# Editing a nanobody against a Sinorhizobium DUF1344 protein

The target is a DUF1344 domain-containing protein from Sinorhizobium.

Target sequence: MSTFVKSTVLAVFIGFGAGAASAATVSGTIEHVYPRHHTIMLNDHLFRMSTRAFDSARMRRGEAVRVTYHWRHGHRWATEIRSV

Starting nanobody, numbered sequentially rather than by an antibody scheme: QVQLVESVGGLVQPGDSLRLSCAASGPSFSEYAMAWFRQVPGKEREFVSHILNSGRTYYADSVEGRFTISRDSAKRTVYLQMNTLAPEDTAAYYCAAGYKVFSGDGFKFEVESWGQGTLVTVSS

Computed backbone of the complex, before any changes:
């Protein structure tokens, strides 16, 4: 028997005259890894990240992670990935 | 908060092996990644190795191939097998519980709880 846990995505946009970044956090199991694009699939969504973060994380399909991201140029940009 | 107690270290000769253990008590051993750090007096504490709940391991370049981290969830214990010890491995070794964080700045192990430390001396 398997149990699936879905995370609630929270995004807060705050700003006057200057844009403020909003961030969201999701948890899930890595479904796929796309090394050429420094991208992972989690909860049926793609998350891109810097080359440094991608290379350092050495993520694999099946690993449980918590990802903090914001929208950038139409993509979810991961700024932090936590695993235990 | 989890409490961590390392085994007694020791004095060994170059080329020897030594195995450290770290017993965890308190809540939820399985909710942490586990790590070993070490510190030479007068220097910053440095990362040695970590092990995730999945069993996946990572090692500092200086110890890769010589040290092996493992964990036993039933015994709530993490181990560090240290082979081919050299004088530069002399340090206080600390068990740590926490989590692995990856960001634009690279890899970091964030520590929630530290053990008391145990001294390993490799004679010169």
């Amino acid at each position: 028997m398997s149990t699936f846990v879905k995370s609630t995505v929270l995004a807060v946009f705050i700003g006057f005259g200057a844009g403020a970044a909003s961030a969201a956090t999701v948890s899930g199991t890595i479904e796929h890894v796309y090394p050429r694009h420094h991208t992972i699939m989690l909860n049926d969504h793609l998350f891109r990240m810097s080359t440094r973060a991608f290379d350092s994380a050495r993520m694999r399909r099946g690993e449980a992670v918590r990802v903090t991201y914001h929208w950038r140029h139409g993509h979810r940009w991961a700024t932090e990935i936590r695993s235990v | 908060q989890v409490q961590l107690v390392e085994s007694v270290g020791g004095l060994v000769q170059p080329g020897d092996s030594l195995r450290l253990s770290c017993a965890a008590s308190g809540p939820s051993f399985s909710e942490y990644a586990m790590a070993w750090f070490r510190q030479v007096p007068g220097k910053e504490r440095e990362f040695v190795s970590h092990i995730l709940n999945s069993g996946r391991t990572y090692y500092a370049d200086s110890v890769e191939g010589r040290f092996t981290i493992s964990r036993d969830s039933a015994k709530r214990t993490v181990y560090l097998q240290m082979n081919t010890l050299a004088p530069e491995d002399t340090a206080a070794y600390y068990c740590a519980a926490g989590y692995k964080v990856f960001s634009g700045d690279g890899f970091k192990f964030e520590v929630e709880s530290w053990g008391q430390g145990t001294l390993v001396t490799v004679s010169s």

Every structure and change in binding here is computed, not measured.

## CDR3 and its CDR1 partners

E31N with F102L would impair recognition of the target: true? True, by prediction. In the starting design, our first parent, binder Phe102 rests against the target's helical Ser56 and Ala57 and pairs backbones with Ile81, while binder Glu31 only grazes target Val84. The variant cannot be placed reliably, so neither edit can be singled out.

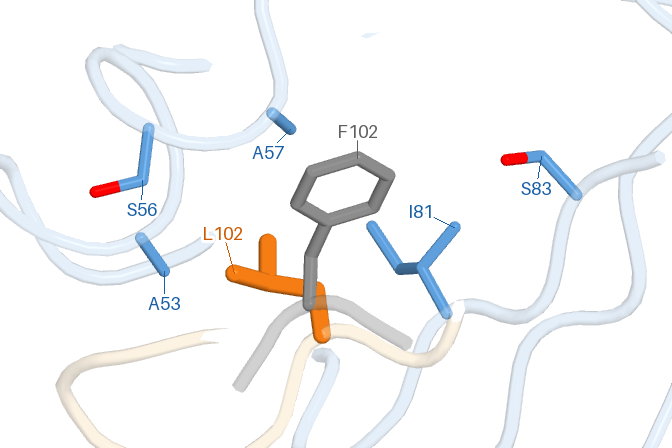
F102L near target Ser56, Ala57 and Ile81, with the old side chain gray, the new one orange and target residues blue. These views use one predicted model apiece and draw its polar contacts as dashes; a bond that most other predictions lack is treated as absent in the text.

What's the binding verdict on A33L with F102Y? Indifferent: no real change is predicted, so the parent stays. Leu33 meets target Val84 as alanine does, and Tyr102 keeps phenylalanine's contacts while also leaning on target Ile81. Both sites seem to have spare room.

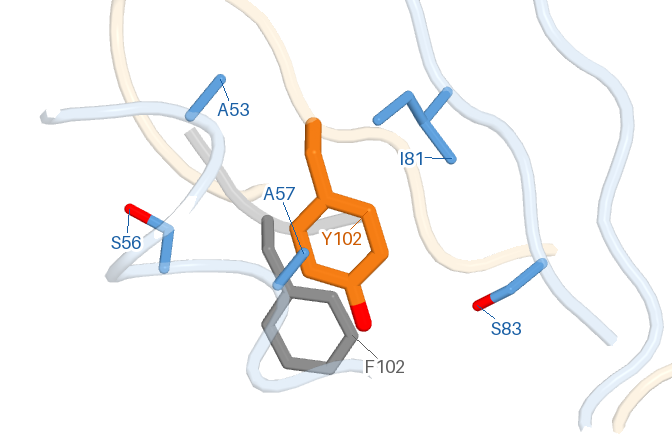
F102Y, overlaid beside target Ser56, Ala57 and Ile81.

Can I order E31F, Y99E and V101W without worrying about losing binding? No, predicted binding drops. The parent's Tyr99 and Val101 lie against the target's strand residues Arg82 and Glu80. The variant's placement is uncertain, but losing the ring or crowding the strand could matter more than the peripheral edit at 31.

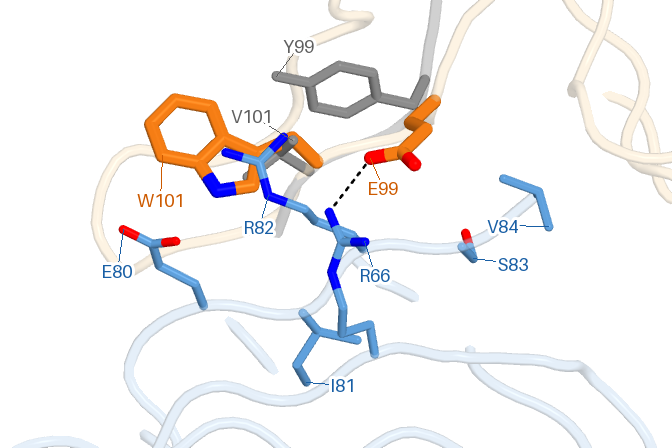
Y99E and V101W near target Glu80 and Arg82.

## CDR2 and nearby CDR3 positions

What do Y58R and F107Y do to the interaction? Nothing notable in the prediction, and neither is kept. Tyr58 hardly reaches the target, whereas the binder's new Arg58 hydrogen-bonds to the backbone of target Ser56. It also approaches the target's own Arg58, and repulsion may offset the gain. Either ring at 107 just skims target Ser56.

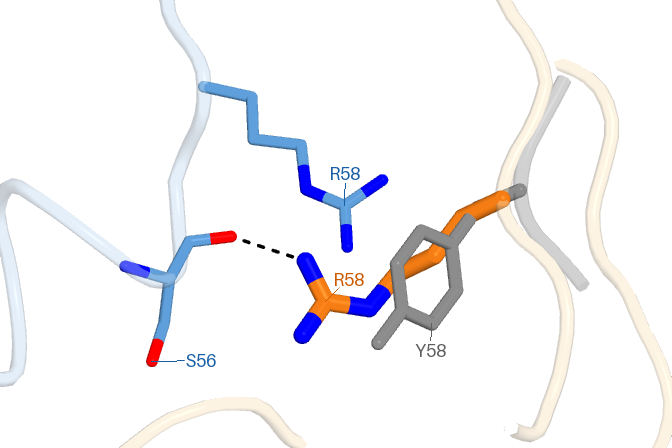
Y58R beside target Ser56 and Arg58.

Does combining R56E, G98L and S103N impair binding? Yes, the model expects so, and finds no dependable arrangement. The parent's Arg56 forms a salt bridge with target Glu63 and hydrogen-bonds to the backbone of target Arg58. Glutamate would face a like charge in Glu63, a plausible cause, though the lightly touching Gly98 and Ser103 change too.

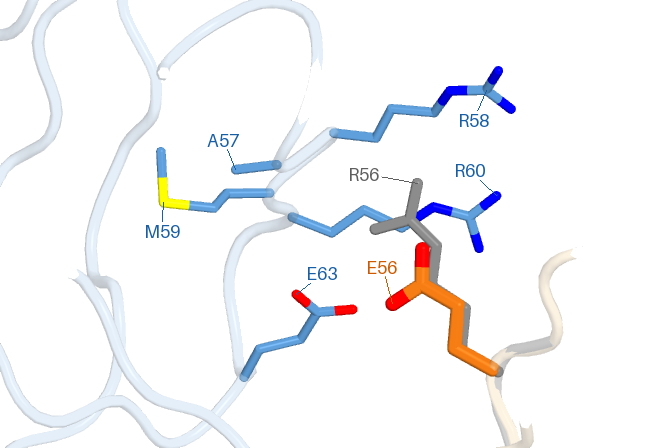
R56E, overlaid near target Arg58, Arg60 and Glu63.

N53T, Y58R and K108R would impair recognition: true? Not true; predicted recognition improves, and this becomes the parent. Thr53 keeps asparagine's backbone pairing with target Val84 and adds a hydrogen bond to that residue's backbone. Arg108 forms a salt bridge with target Glu80, despite nearby Arg82, where lysine has no lasting contact. Binder Arg58 again reaches target Ser56, but its earlier neutral step makes the other edits likelier contributors.

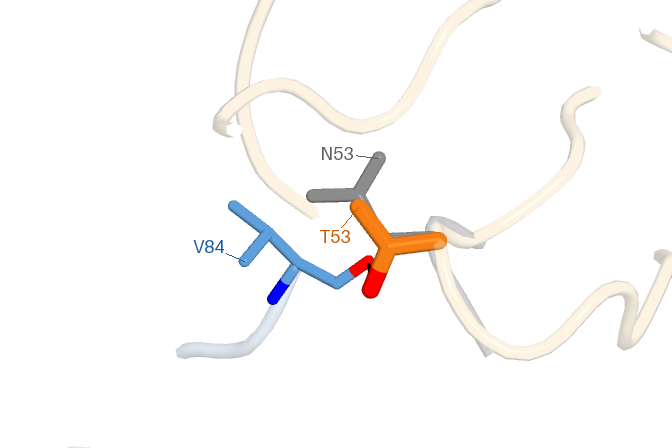
N53T beside target Val84.

## The middle of CDR3

What's the verdict on G104N with D105P? Unfavorable: weaker binding is predicted. Before and after, both positions only brush the target, around Ser50, Arg52 and Thr79. The contacts explain little, though proline may restrict the loop's shape.

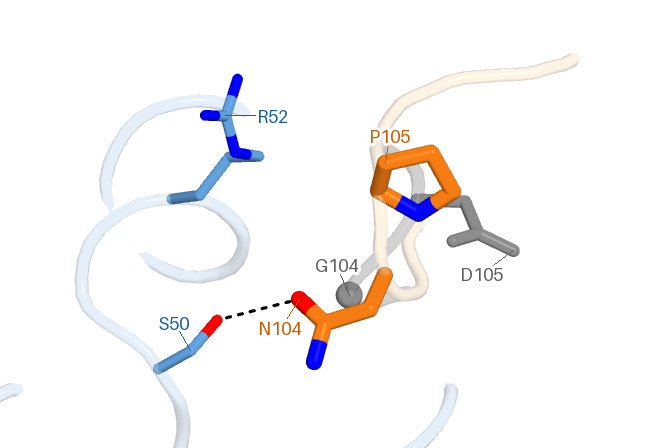
G104N and D105P near target Ser50 and Arg52.

Can I order Y32V with G104L without losing binding? Yes, it should hold steady in the prediction, though the parent stays. Val32 grazes target Val84 as tyrosine does, and Leu104 remains marginal near target Ser50. Binder Arg58 loses its bond to target Ser56 at no evident net cost. Glycine appears dispensable at 104.

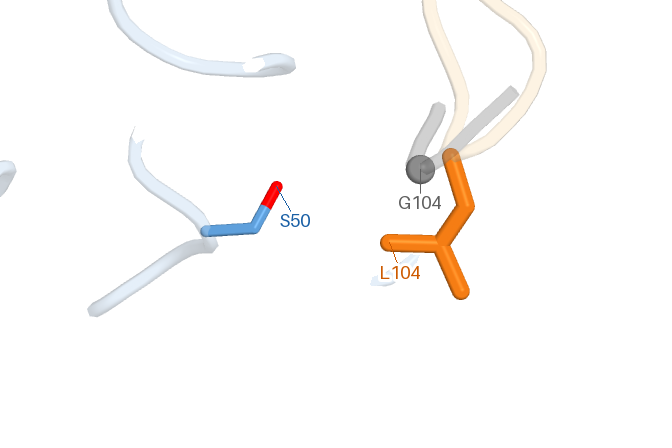
G104L near target Ser50.

What do F102R and G104V do to the interaction? They loosen it greatly in the model, leaving no trustworthy complex. Arginine puts a long, positive side chain where Phe102 meets target Ser56 and Ala57, on an already arginine-rich surface. That may be the trouble, although branched valine could also strain the loop.

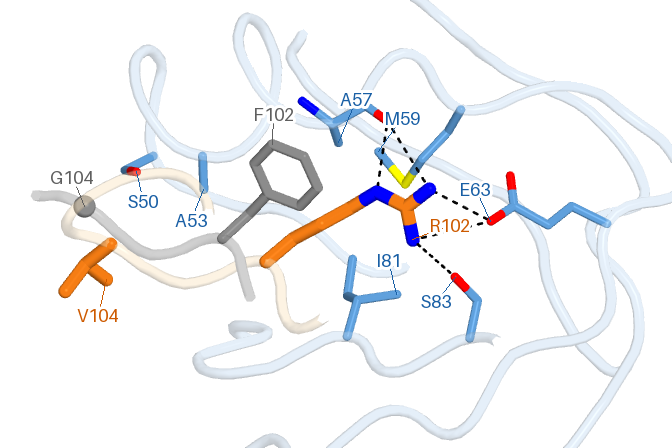
F102R and G104V near target Ser50, Ala57 and Ile81.

## Charges across CDR2 and CDR3

Does combining R56E, R58T and E110W impair binding? Yes, severely, by prediction, and the binder's position is unresolved. The edits remove the arginines that bond to target Glu63 and the backbone around Ser56 and Arg58, while binder Glu110 has no regular partner. R56E again accompanies a loss, suggesting its salt bridge matters.

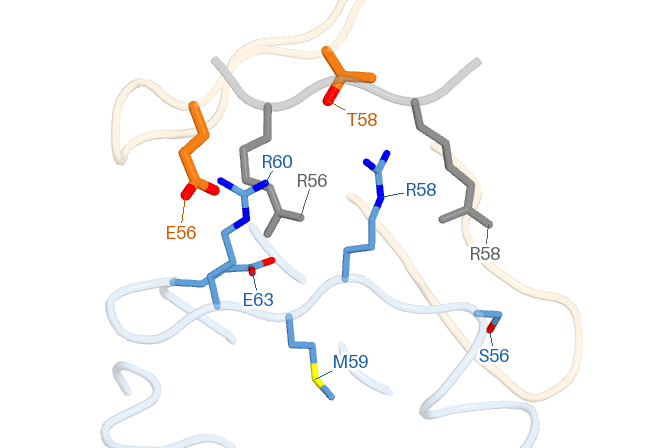
R56E and R58T near target Ser56, Arg58 and Glu63.

F102E with D105E would impair recognition: true? Not true; predicted recognition improves greatly, giving a new parent. Glu102 preserves phenylalanine's packing and its backbone pairing with target Ile81, and adds a hydrogen bond to target Ser56. Glu105 bonds through its backbone to target Arg52, which the parent's aspartate only grazes. Binder Lys100 also gains a bond to the backbone of target Ala57. The two edits share the credit.

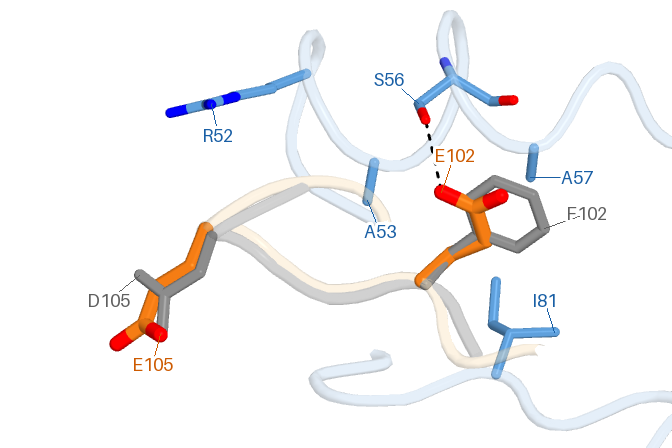
F102E and D105E near target Arg52, Ser56, Ala57 and Ile81.

What's the verdict on E31D, S54D and S103L? Strongly unfavorable in the prediction. Asp31 stays marginal, and Asp54 skims target Arg60 where serine skims Val84. Leu103 settles against target Glu80, replacing serine's light contacts, while binder Glu105 loses its bond to target Arg52. The bulkier leucine may shift the loop.

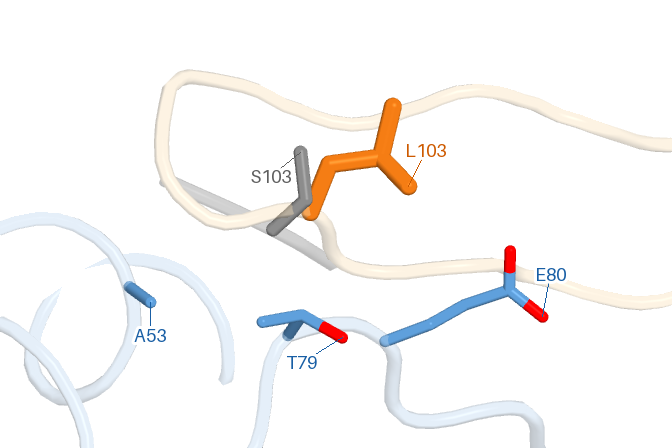
S103L near target Ala53, Thr79 and Glu80.

Can I order L52M, G98K and Y99F without losing binding? No, expect a steep drop, with no convincing modelled complex. The parent's Leu52 and Tyr99 rest on target Val84 and Arg82, and Gly98 sits near Val84. Two edits are conservative, so the long, positive Lys98 is a reasonable but unproven suspect.

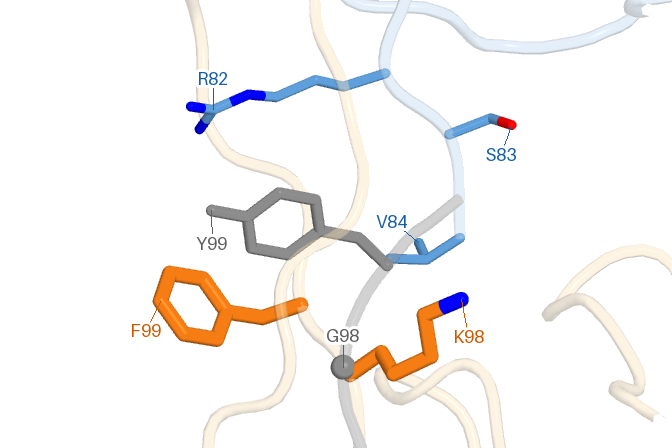
Y99F and G98K, overlaid near target Arg82 and Val84.

## Around binder positions 100 to 102

What do K100E and E105Q do to the interaction? They loosen it sharply in the prediction, and the placement becomes unreliable. The parent's Lys100 pairs backbones with target Ser83 and donates a hydrogen bond to the backbone of Ala57, which a glutamate side chain cannot do. Glu105 bonds to target Arg52 through its backbone, so glutamine looks the milder edit.

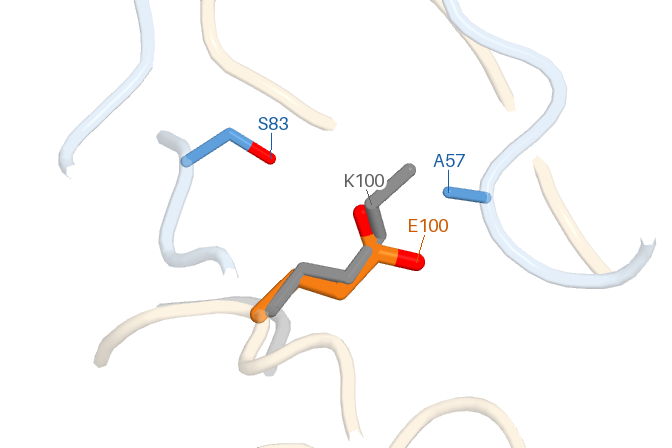
K100E, overlaid near target Ala57 and Ser83.

Does combining S30G, K100Y and E102V impair binding? Yes, the computed loss is large. Backbone pairing survives, but Tyr100 lacks lysine's bond to target Ala57, and Val102 lacks glutamate's to Ser56. Binder Arg58 and Arg108 also lose their bonds to target Ser56 and Glu80. New packing by binder Phe107 apparently cannot compensate, and position 30 stays out of contact.

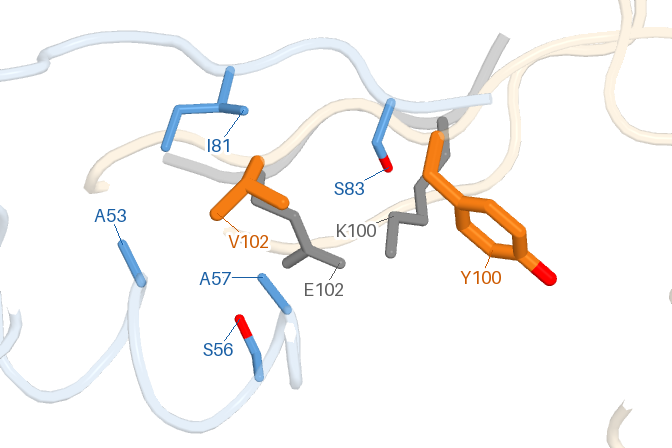
E102V and K100Y near target Ala57, Ile81 and Ser83.

S54D, V101G and E110K would impair recognition: true? True, and heavily, in the prediction. Glycine removes the side chain lying against target Glu80 and may slacken CDR3, while Ser54 and Glu110 contribute little contact in the parent. Without a credible structure, the cause stays open.

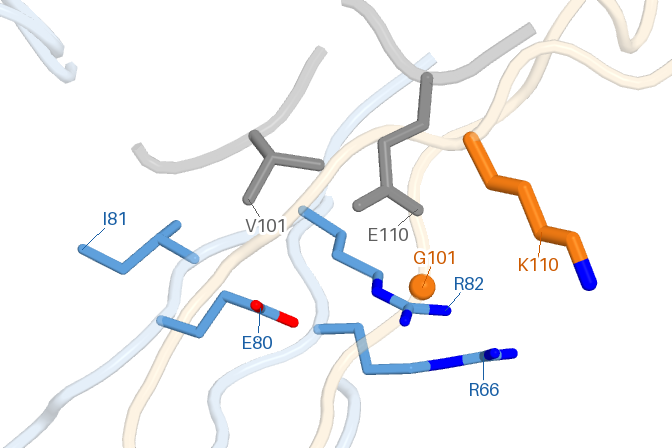
E110K and V101G, overlaid near target Glu80 and Arg82.

What's the verdict on K100L with E102I? Unfavorable: predicted binding weakens. Ile102 trades glutamate's hydrogen bond for broader packing across target Ala53, Ser56, Ala57 and Ile81. Leu100 keeps the backbone pairing with target Ser83 but, like tyrosine, loses the bond to Ala57.

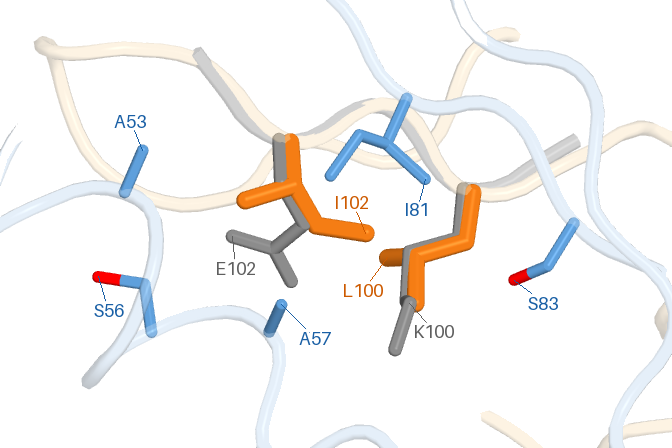
E102I and K100L near target Ala53, Ala57, Ile81 and Ser83.

Can I order Y32V with E102I without losing binding? Yes, predicted binding improves, and both edits are kept. Ile102 covers target Ala53, Ser56 and Ala57 and retains the pairing with Ile81. Val32 still only brushes target Val84, and binder Arg58 now packs against target Arg58. Since Ile102 appears in this step and the previous one, K100L probably caused that loss, although Y32V also differs.

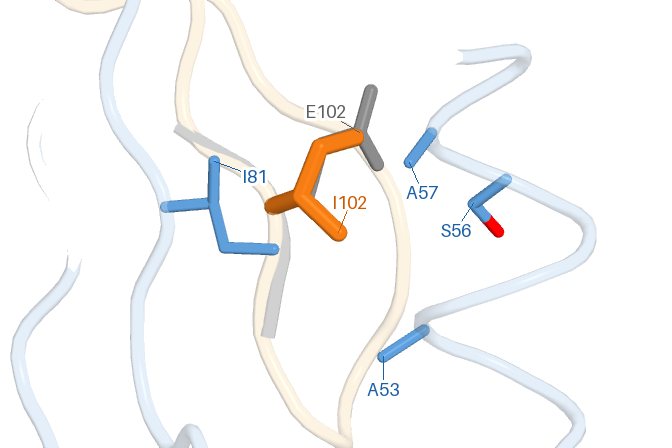
E102I beside target Ala53, Ser56, Ala57 and Ile81.

## What this target wants

That last variant is the best overall, carrying Y32V, N53T, Y58R, F102I, D105E and K108R. Its interface is confidently modelled, and its predicted binding is far better than the start's.

Final sequence: QVQLVESVGGLVQPGDSLRLSCAASGPSFSEVAMAWFRQVPGKEREFVSHILTSGRTRYADSVEGRFTISRDSAKRTVYLQMNTLAPEDTAAYYCAAGYKVISGEGFRFEVESWGQGTLVTVSS

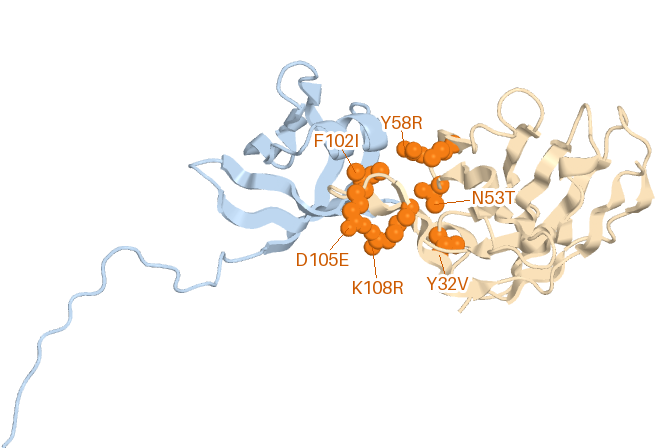
The final complex, with the target pale blue, the binder pale orange and side chains that differ from the start as orange spheres.

The predictions favor a binder that pairs backbones with the target's C-terminal stretch: binder 102 with Ile81, 100 with Ser83 and 53 with Val84. Around that pairing, they favor Ala33, Leu52 and Thr53 against target Val84, with Tyr99 on Arg82 and Val101 on Glu80.

Position 102 needs to cover the target's helix at Ser56 and Ala57. Isoleucine, glutamate and aromatic rings all manage it, while leucine, valine and arginine appear only in losing combinations.

The favored binder also supplies positive side chains: Arg56 for target Glu63, Arg108 for Glu80 and Lys100 for the backbone of Ala57. The predictions argue against reversing the charge at 56, replacing Lys100, stripping the side chain from 101 or enlarging 98 and 103. Because edits always come in groups, each of these warnings remains an inference.